# Mutating a minibinder against a PIN family toxin

Target sequence: MIKVVLDTNIIVSAIVFGGKPRDIIYLIQEGKVQAFVSSFILYELKEVLTKKFNFNDEKLSEVEDLINKNFVSVSPKDSLKMIKSYPIDNKILEVAVESKADYLITGDKKHILPLKKIRKTKIVLAEEFLLTIKKGRSL

Starting binder sequence: QFFFLYLDQLKSPEQRRTAFDDFIDALGFNYLGEKEIKEHAAWFARVSPELGKEAKAAVKAYRKEKAQ

Folding the sequences together gives this model.
């Protein structure tokens, strides 16, 4: 099964705006893709939804239930310092390394996408991921 | 059904401006289909004439760039 990590903004976009990020969440819910998360990413997700999108406790609980039901939680053991100018982005890379993800899905063209890869994890846009799995023979 | 339009919960001008900036990012990342684009542009127009105008301009520019 293809293993993925979604950065926080991909999950936010899926929840708030829909589109290609939401299509990825559907694949995860259908069991076609295995997704990983950490407590840090879940915390950051809830912070963004509260501060930017005014989610109350009931809506945050619904989001937490979605994540807990469909994502596998990991606790990265090793710290990374690949991105010095924005250290929080290393937290997403740590999840990808710990989970041995095949893909890290991000919209961060400044810090994360330019890395192209970390260990075996390929770093791609949501559109690139969906095109790749659509063309893949093993799916 | 979990997914619905969360933007209706945004009441302040500051929250709506932040949501607009994130909508512009979602357009630039090519995240949205025509359905989502139309729904969000309409929402911005309903809540703010200024944001509605800016959303319409951004969508026009996006479609022009995508059409090459």
């Amino acid at each position: 099964m293809i293993k993925v990590v979604l950065d926080t903004n991909i999950i936010v976009s899926a929840i708030v705006f829909g589109g290609k990020p939401r299509d990825i969440i559907y694949l995860i819910q259908e069991g076609k893709v295995q997704a990983f998360v950490s407590s840090f990413i879940l915390y950051e997700l809830k912070e963004v939804l509260t501060k930017k999108f005014n989610f109350n406790d009931e809506k945050l609980s619904e989001v937490e239930d979605l994540i807990n039901k469909n994502f596998v939680s990991v606790s990265p053991k090793d710290s990374l310092k690949m991105i010095k100018s924005y250290p929080i982005d290393n937290k997403i890379l740590e999840v990808a390394v710990e989970s041995k993800a095949d893909y890290l899905i991000t919209g961060d063209k400044k810090h994360i996408l330019p890395l192209k890869k970390i260990r075996k994890t390929k770093i791609v846009l949501a559109e690139e991921f969906l095109l790749t799995i659509k063309k893949g023979r093993s799916l | 059904q979990f997914f619905f339009l969360y933007l209706d919960q945004l009441k302040s001008p500051e929250q709506r401006r932040t949501a607009f900036d994130d909508f512009i990012d979602a357009l630039g990342f090519n995240y949205l289909g025509e359905k989502e684009i139309k729904e969000h542009a309409a929402w911005f127009a309903r809540v703010s004439p200024e944001l509605g105008k800016e959303a319409k301009a951004a969508v026009k520019a996006y479609r022009k760039e995508k059409a090459q």

The target is a putative PIN family toxin from a toxin-antitoxin system of Candidatus Roizmanbacteria, possibly just one domain of it. The site is largely helical, with a hydrophobic stretch from A14 to F17 and further surfaces around P21, F53 and L66. The 68-residue binder meets it with its N-terminal loop, its first two helices and the loop between them. All structures and outcomes here are computed predictions, not laboratory measurements.

Each trial mutates the binder and is compared with the best design so far.

## Trial 1: F3L and Y31A

Binder F3 lies against target A14, I15, R22, I25 and Y26. Binder Y31 contacts target I10, S13, P21 and A126 and hydrogen-bonds to the K20 and G107 backbones. Do F3L and Y31A tighten or loosen the modelled complex?

Result: They loosen it, and no reliable binding mode emerges. Two well-packed rings are lost at once, so either could be responsible. The starting design stays.

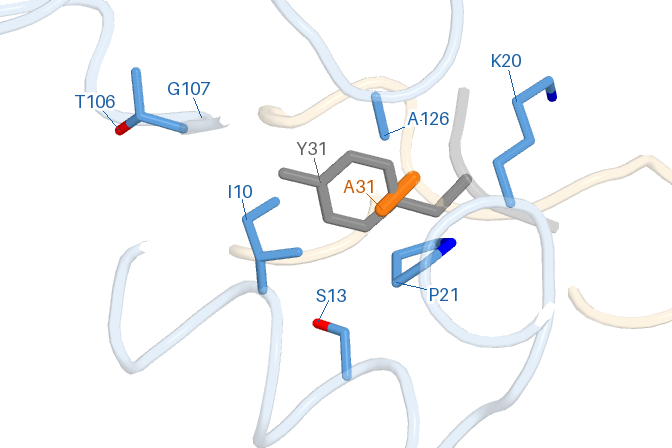
Y31A near target I10, S13, P21 and A126, with the old side chain gray, the new one orange and target residues blue. These views use one predicted model apiece and draw its polar contacts as dashes; the text goes by what most predictions agree on, which may be fewer bonds.

## Trial 2: F3Y and L7F

Binder F3 occupies its patch around target I15, while L7 touches target F17 and F53. After F3Y and L7F, does predicted binding go down?

Result: No, it stays about level, and neither mutation is kept. Y3 shifts to target E62 and F7 finds no stable partner. Binder F4 picks up target I15, so the loop may compensate by rearranging.

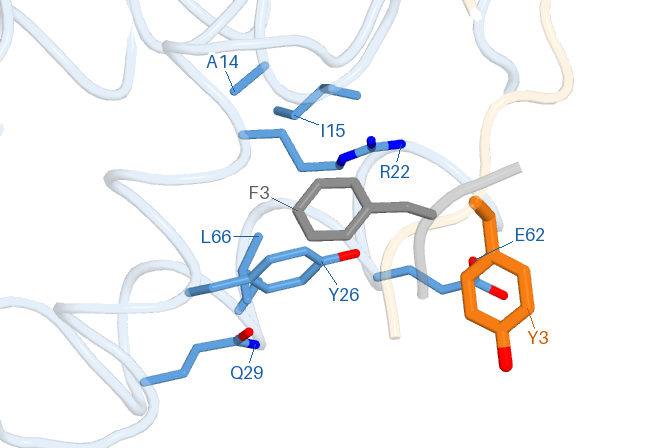
F3Y with target I15, R22, Y26 and E62.

## Trial 3: D22E and A26N

In the first helix, binder D22 forms a salt bridge with target K52 and rests against F17 and F53. Binder A26 only grazes target S13. Do D22E and A26N strengthen or weaken the predicted complex?

Result: They strengthen it greatly, and both are carried forward. E22 retains the aspartate's contacts, while N26 hydrogen-bonds to target S13 and lies against F17. Binder H40 also gains a hydrogen bond to the target F17 backbone. The amide's new bond and glutamate's longer reach could both contribute.

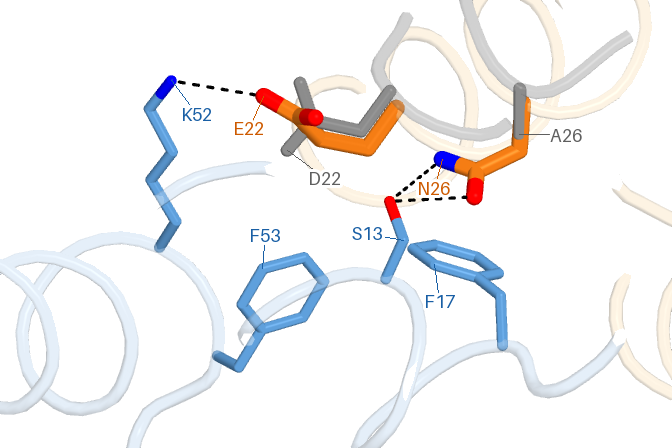
D22E and A26N with target S13, F17, K52 and F53.

## Trial 4: Q9N and N26K

Binder Q9 touches target N54 and bonds to it through the backbone, while N26 bonds to target S13. Do Q9N and N26K tighten or loosen the modelled complex?

Result: They loosen it and are dropped. Binder N9 keeps the backbone bond but loses the packing. K26 still touches target S13 and F17, without the hydrogen bond. Lysine may be too long for that bond, and asparagine too short at position 9.

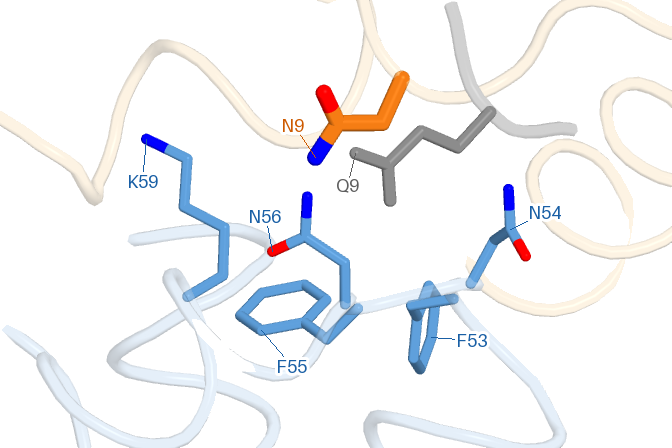
Q9N with target F53, N54 and F55.

## Trial 5: E22W and H40W

Binder E22 pairs with target K52 and touches F17 and F53. Binder H40 rests on target F17 and bonds to its backbone. After E22W and H40W, does predicted binding fall?

Result: Yes, sharply, leaving no dependable pose, and both are discarded. Tryptophan cannot form the salt bridge, and two bulky rings may crowd target F17.

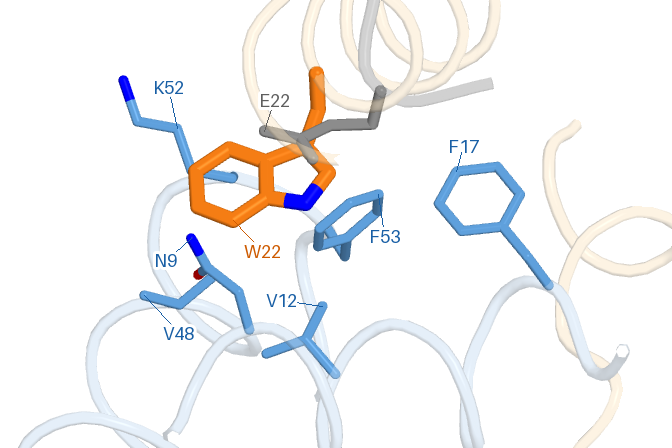
E22W with target F17, K52 and F53.

## Trial 6: F3Y and E36W

Binder F3 now only brushes target R22, and E36, in the second helix, sits against target G19. Do F3Y and E36W strengthen or weaken the predicted complex?

Result: They weaken it greatly, the binder's placement becomes uncertain, and neither is kept. F3Y was tolerated alongside L7F in trial 2, which casts suspicion on E36W, although the surrounding design has since changed.

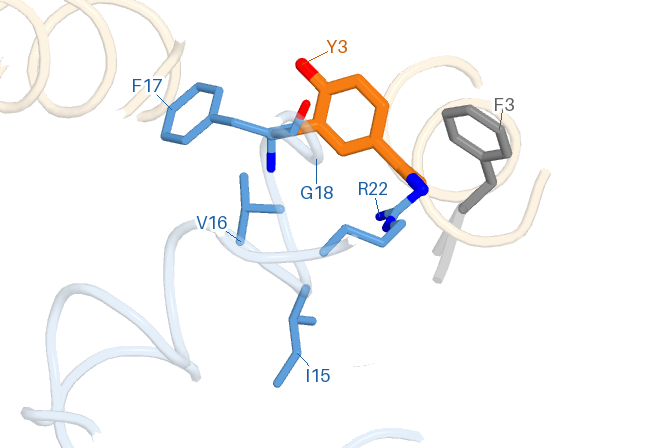
F3Y with target I15, F17 and R22.

## Trial 7: L5Y and E36A

Binder L5 has no consistent target contact, while E36 touches target G19. Do L5Y and E36A tighten or loosen the modelled complex?

Result: They loosen it severely, with no trustworthy pose, and are dropped. Position 36 is again involved, this time with a small residue, so excess bulk there cannot explain both trials.

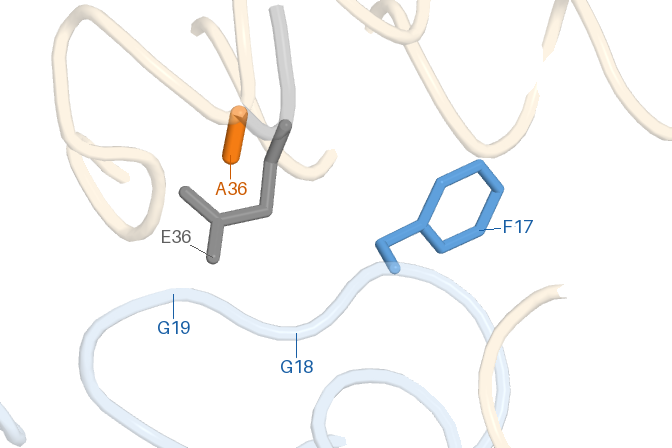
E36A with target F17, G18 and G19.

## Trial 8: L32M and E36I

Binder L32 leans on target F17, and E36 on nearby G19. After L32M and E36I, does predicted binding go down?

Result: Yes, a long way. The binder again has no well-defined placement, and both are discarded. Large, small and branched replacements all remove the charge of E36. Its carboxylate may suit the exposed backbone of the target's glycine loop, but its lone packing contact does not establish this, and it never changes alone.

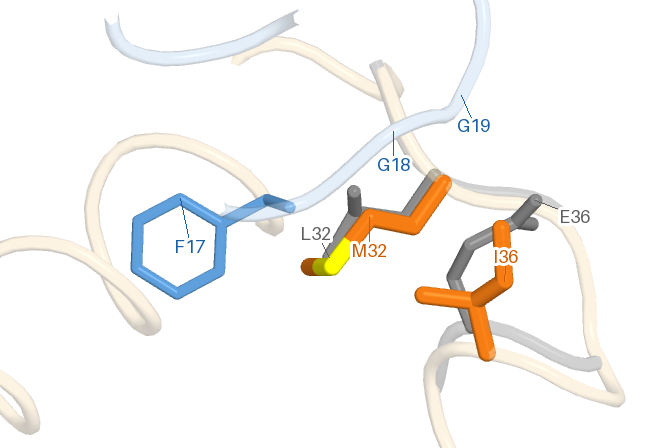
L32M and E36I with target F17, G18 and G19.

## Trial 9: Q9T and Y31N

Binder Q9 engages target N54, while Y31 nestles among target I10, S13, P21 and A126. Do Q9T and Y31N strengthen or weaken the predicted complex?

Result: They weaken it and are not kept. T9 loses the backbone bond and only skims target F53 and N54. N31 retains its backbone bond to target K20 but packs against P21 alone, probably because it is too small to fill the tyrosine's space.

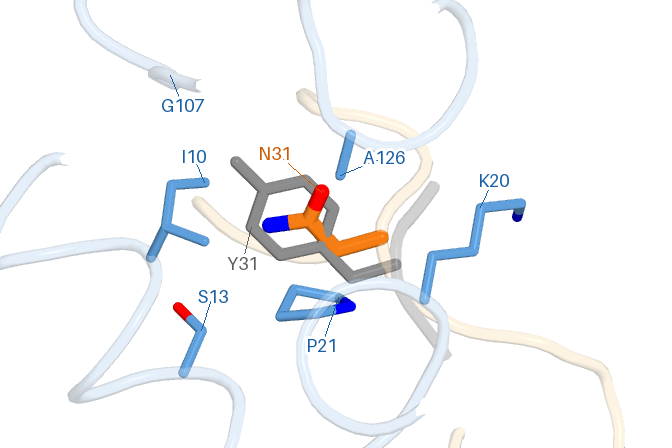
Y31N with target I10, S13, P21 and A126.

## Trial 10: F3W and F23Y

Binder F3 lightly touches target R22, and F23 lies against target F17. Do F3W and F23Y tighten or loosen the modelled complex?

Result: They loosen it greatly and are dropped. W3 reaches target R22, I25 and L66, and Y23 still meets F17. However, binder E22 and N26 lose target F17, and the bond to S13 disappears. The added hydroxyl may displace the first helix, as binder L27's new contacts hint, though W3 could also contribute.

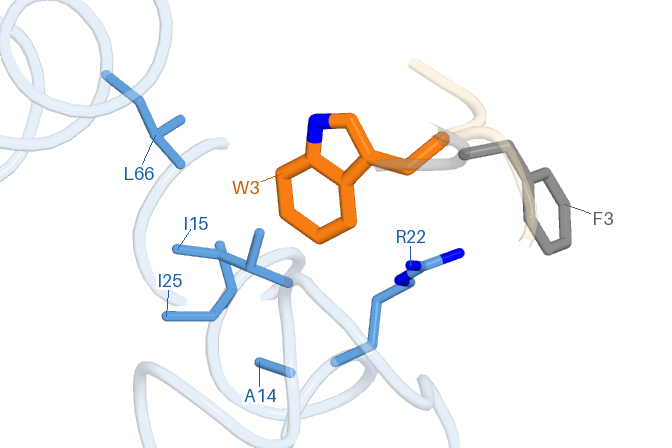
F3W with target R22, I25 and L66.

## Trial 11: K11T and F29L

Binder K11 makes no lasting target contact, while F29 rests on target G107 and K109. After K11T and F29L, does predicted binding decline?

Result: No, it rises, and both are carried forward. T11 also stays clear of the target, L29 touches only G107, and binder F3 regains target I15. A smaller residue may sit more comfortably at position 29, but the contacts offer no clear explanation.

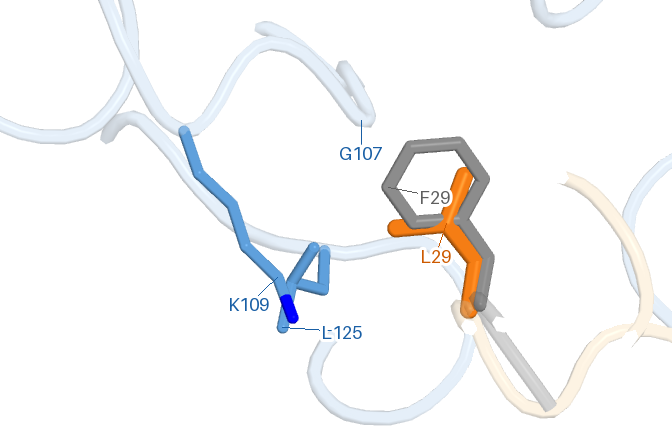
F29L with target G107, K109 and L125.

## Trial 12: Q1S and Y31E

Binder Q1 has no regular partner, whereas Y31 spans target I10, S13, P21 and A126. Do Q1S and Y31E strengthen or weaken the predicted complex?

Result: They weaken it, and neither is kept. S1 remains unengaged. Like asparagine, E31 preserves only the target K20 backbone bond and the P21 contact. All the replacements tried here suggest that this mostly nonpolar pocket prefers a ring.

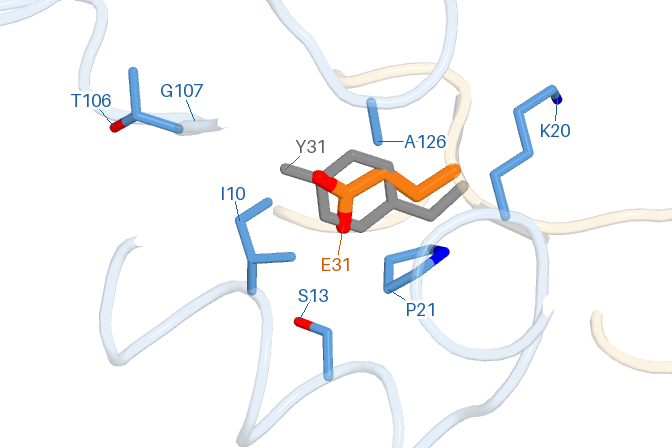
Y31E with target I10, S13, K20, P21 and A126.

## Trial 13: F2A and L7F

At this point binder F2 only grazes target E62, and L7 only grazes target V16. Do F2A and L7F tighten or loosen the modelled complex?

Result: They loosen it greatly, no convincing pose remains, and both are discarded. Such light contacts do not explain the loss. Since L7F was tolerated in trial 2, in a different context, the missing F2 ring is the likelier cause.

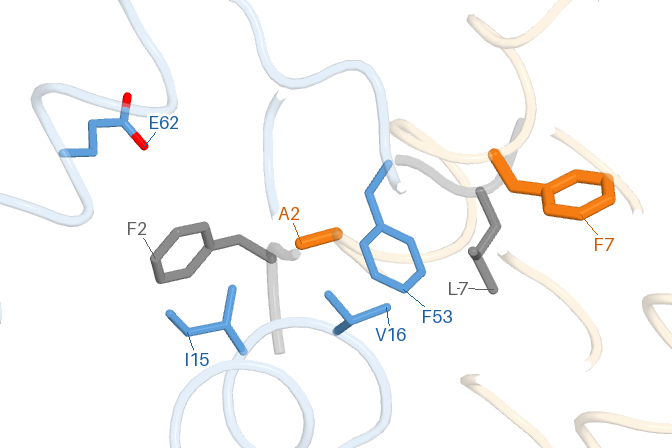
F2A and L7F laid onto the earlier design's pose, with target I15, V16, F53 and E62.

## Trial 14: Q1S and Y6F

Binder Q1 is still without a partner, and Y6 lies against target F55 and K59. After Q1S and Y6F, does predicted binding go down?

Result: No, it goes up, and both are carried forward. F6 adds target I15 to its contacts, and binder Q9 gains a hydrogen bond to the target F53 backbone. S1 makes no stable contact and also appeared in trial 12, so Y6F is the likelier contributor. Without a hydroxyl, the ring may settle better among hydrophobic neighbours.

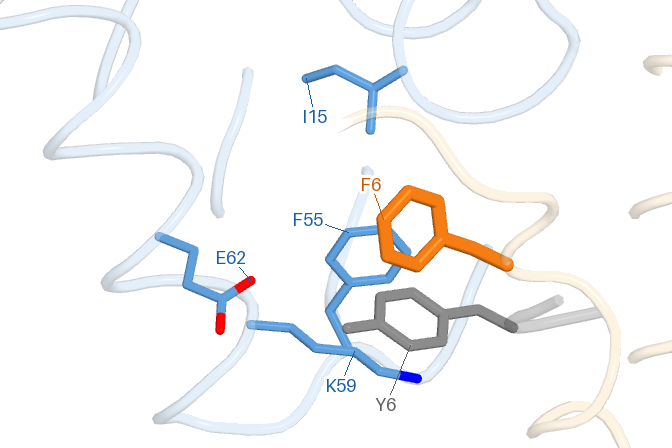
Y6F with target I15, F55 and K59.

## Trial 15: F4R and A19L

Binder F4 brushes target I15 and R22, and A19 brushes target F17 and F53. Do F4R and A19L strengthen or weaken the predicted complex?

Result: They weaken it greatly and are dropped. L19 packs against both target rings, but R4 finds no lasting partner and binder Q9 loses its bond to target F53. Arginine may be repelled by target R22, or leucine may wedge the surfaces apart.

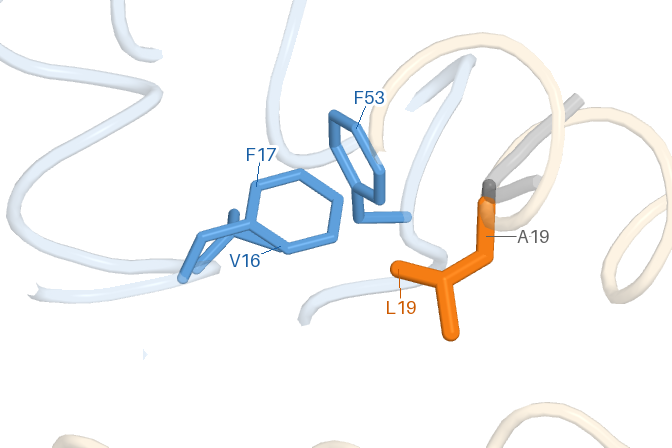
A19L with target V16, F17 and F53.

## Trial 16: F2K and L10Y

Binder F2 now lies against target E62, V63 and L66, and L10 against target F53. Do F2K and L10Y tighten or loosen the modelled complex?

Result: They loosen it greatly and are discarded. Neither new residue holds onto the target, and binder F6 loses target I15, F55 and K59. The N-terminal loop seems to peel away, perhaps because lysine cannot replace a hydrophobic anchor or because tyrosine fits poorly at position 10.

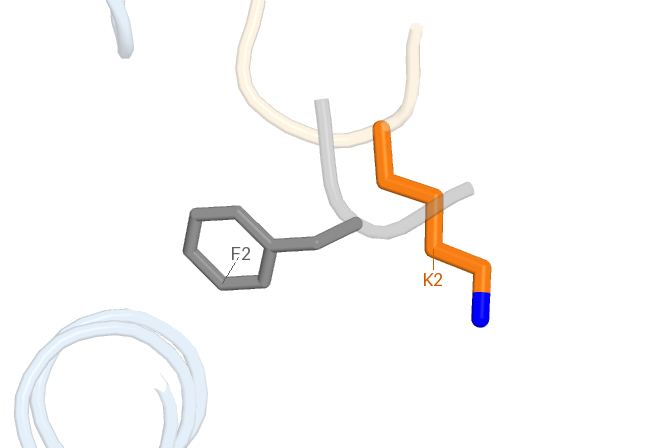
F2K, with the old binder laid onto the new pose and no target residue close enough to draw.

## What the predictions favor

The best design is that of trial 14, carrying Q1S, Y6F, K11T, D22E, A26N and F29L. Its interface is confidently modelled, and it is predicted to bind far better than the starting design.

Final binder sequence: SFFFLFLDQLTSPEQRRTAFDEFIDNLGLNYLGEKEIKEHAAWFARVSPELGKEAKAAVKAYRKEKAQ

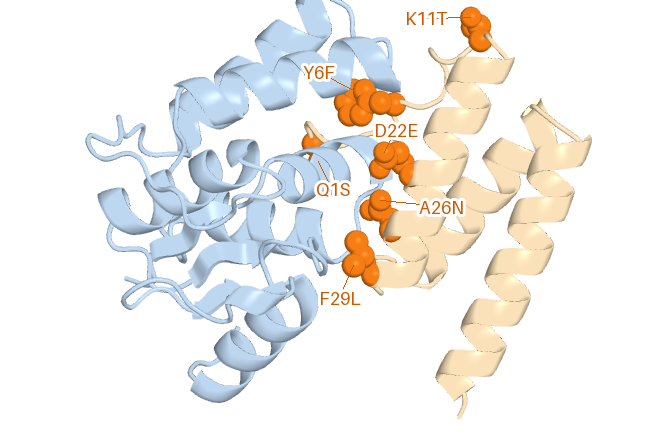
The whole final complex, with the target pale blue, the binder pale orange and side chains that differ from the start as orange spheres.

Because mutations came in pairs, individual preferences remain inferences. The predictions favor a hydrophobic N-terminal loop: binder F2 on target V63 and L66, F3 on target I15, I25 and Y26, F6 on target I15 and F55, and L10 on target F53. Glutamine at binder position 9 suits target F53 and N54.

Around target F17, they favor binder F23, L32 and H40, with glutamate at 22 to pair with target K52 and asparagine at 26 to bond to target S13. They also favor tyrosine at binder position 31 for the pocket by target P21, glutamate at 36 beside target G19, and leucine at 29 against target G107.

They argue against removing the rings at binder positions 2 and 31, making position 36 nonpolar, adding positive charge to the N-terminal phenylalanine cluster, or crowding target F17. Extra packing is not enough if the hydrogen bonds around it are lost.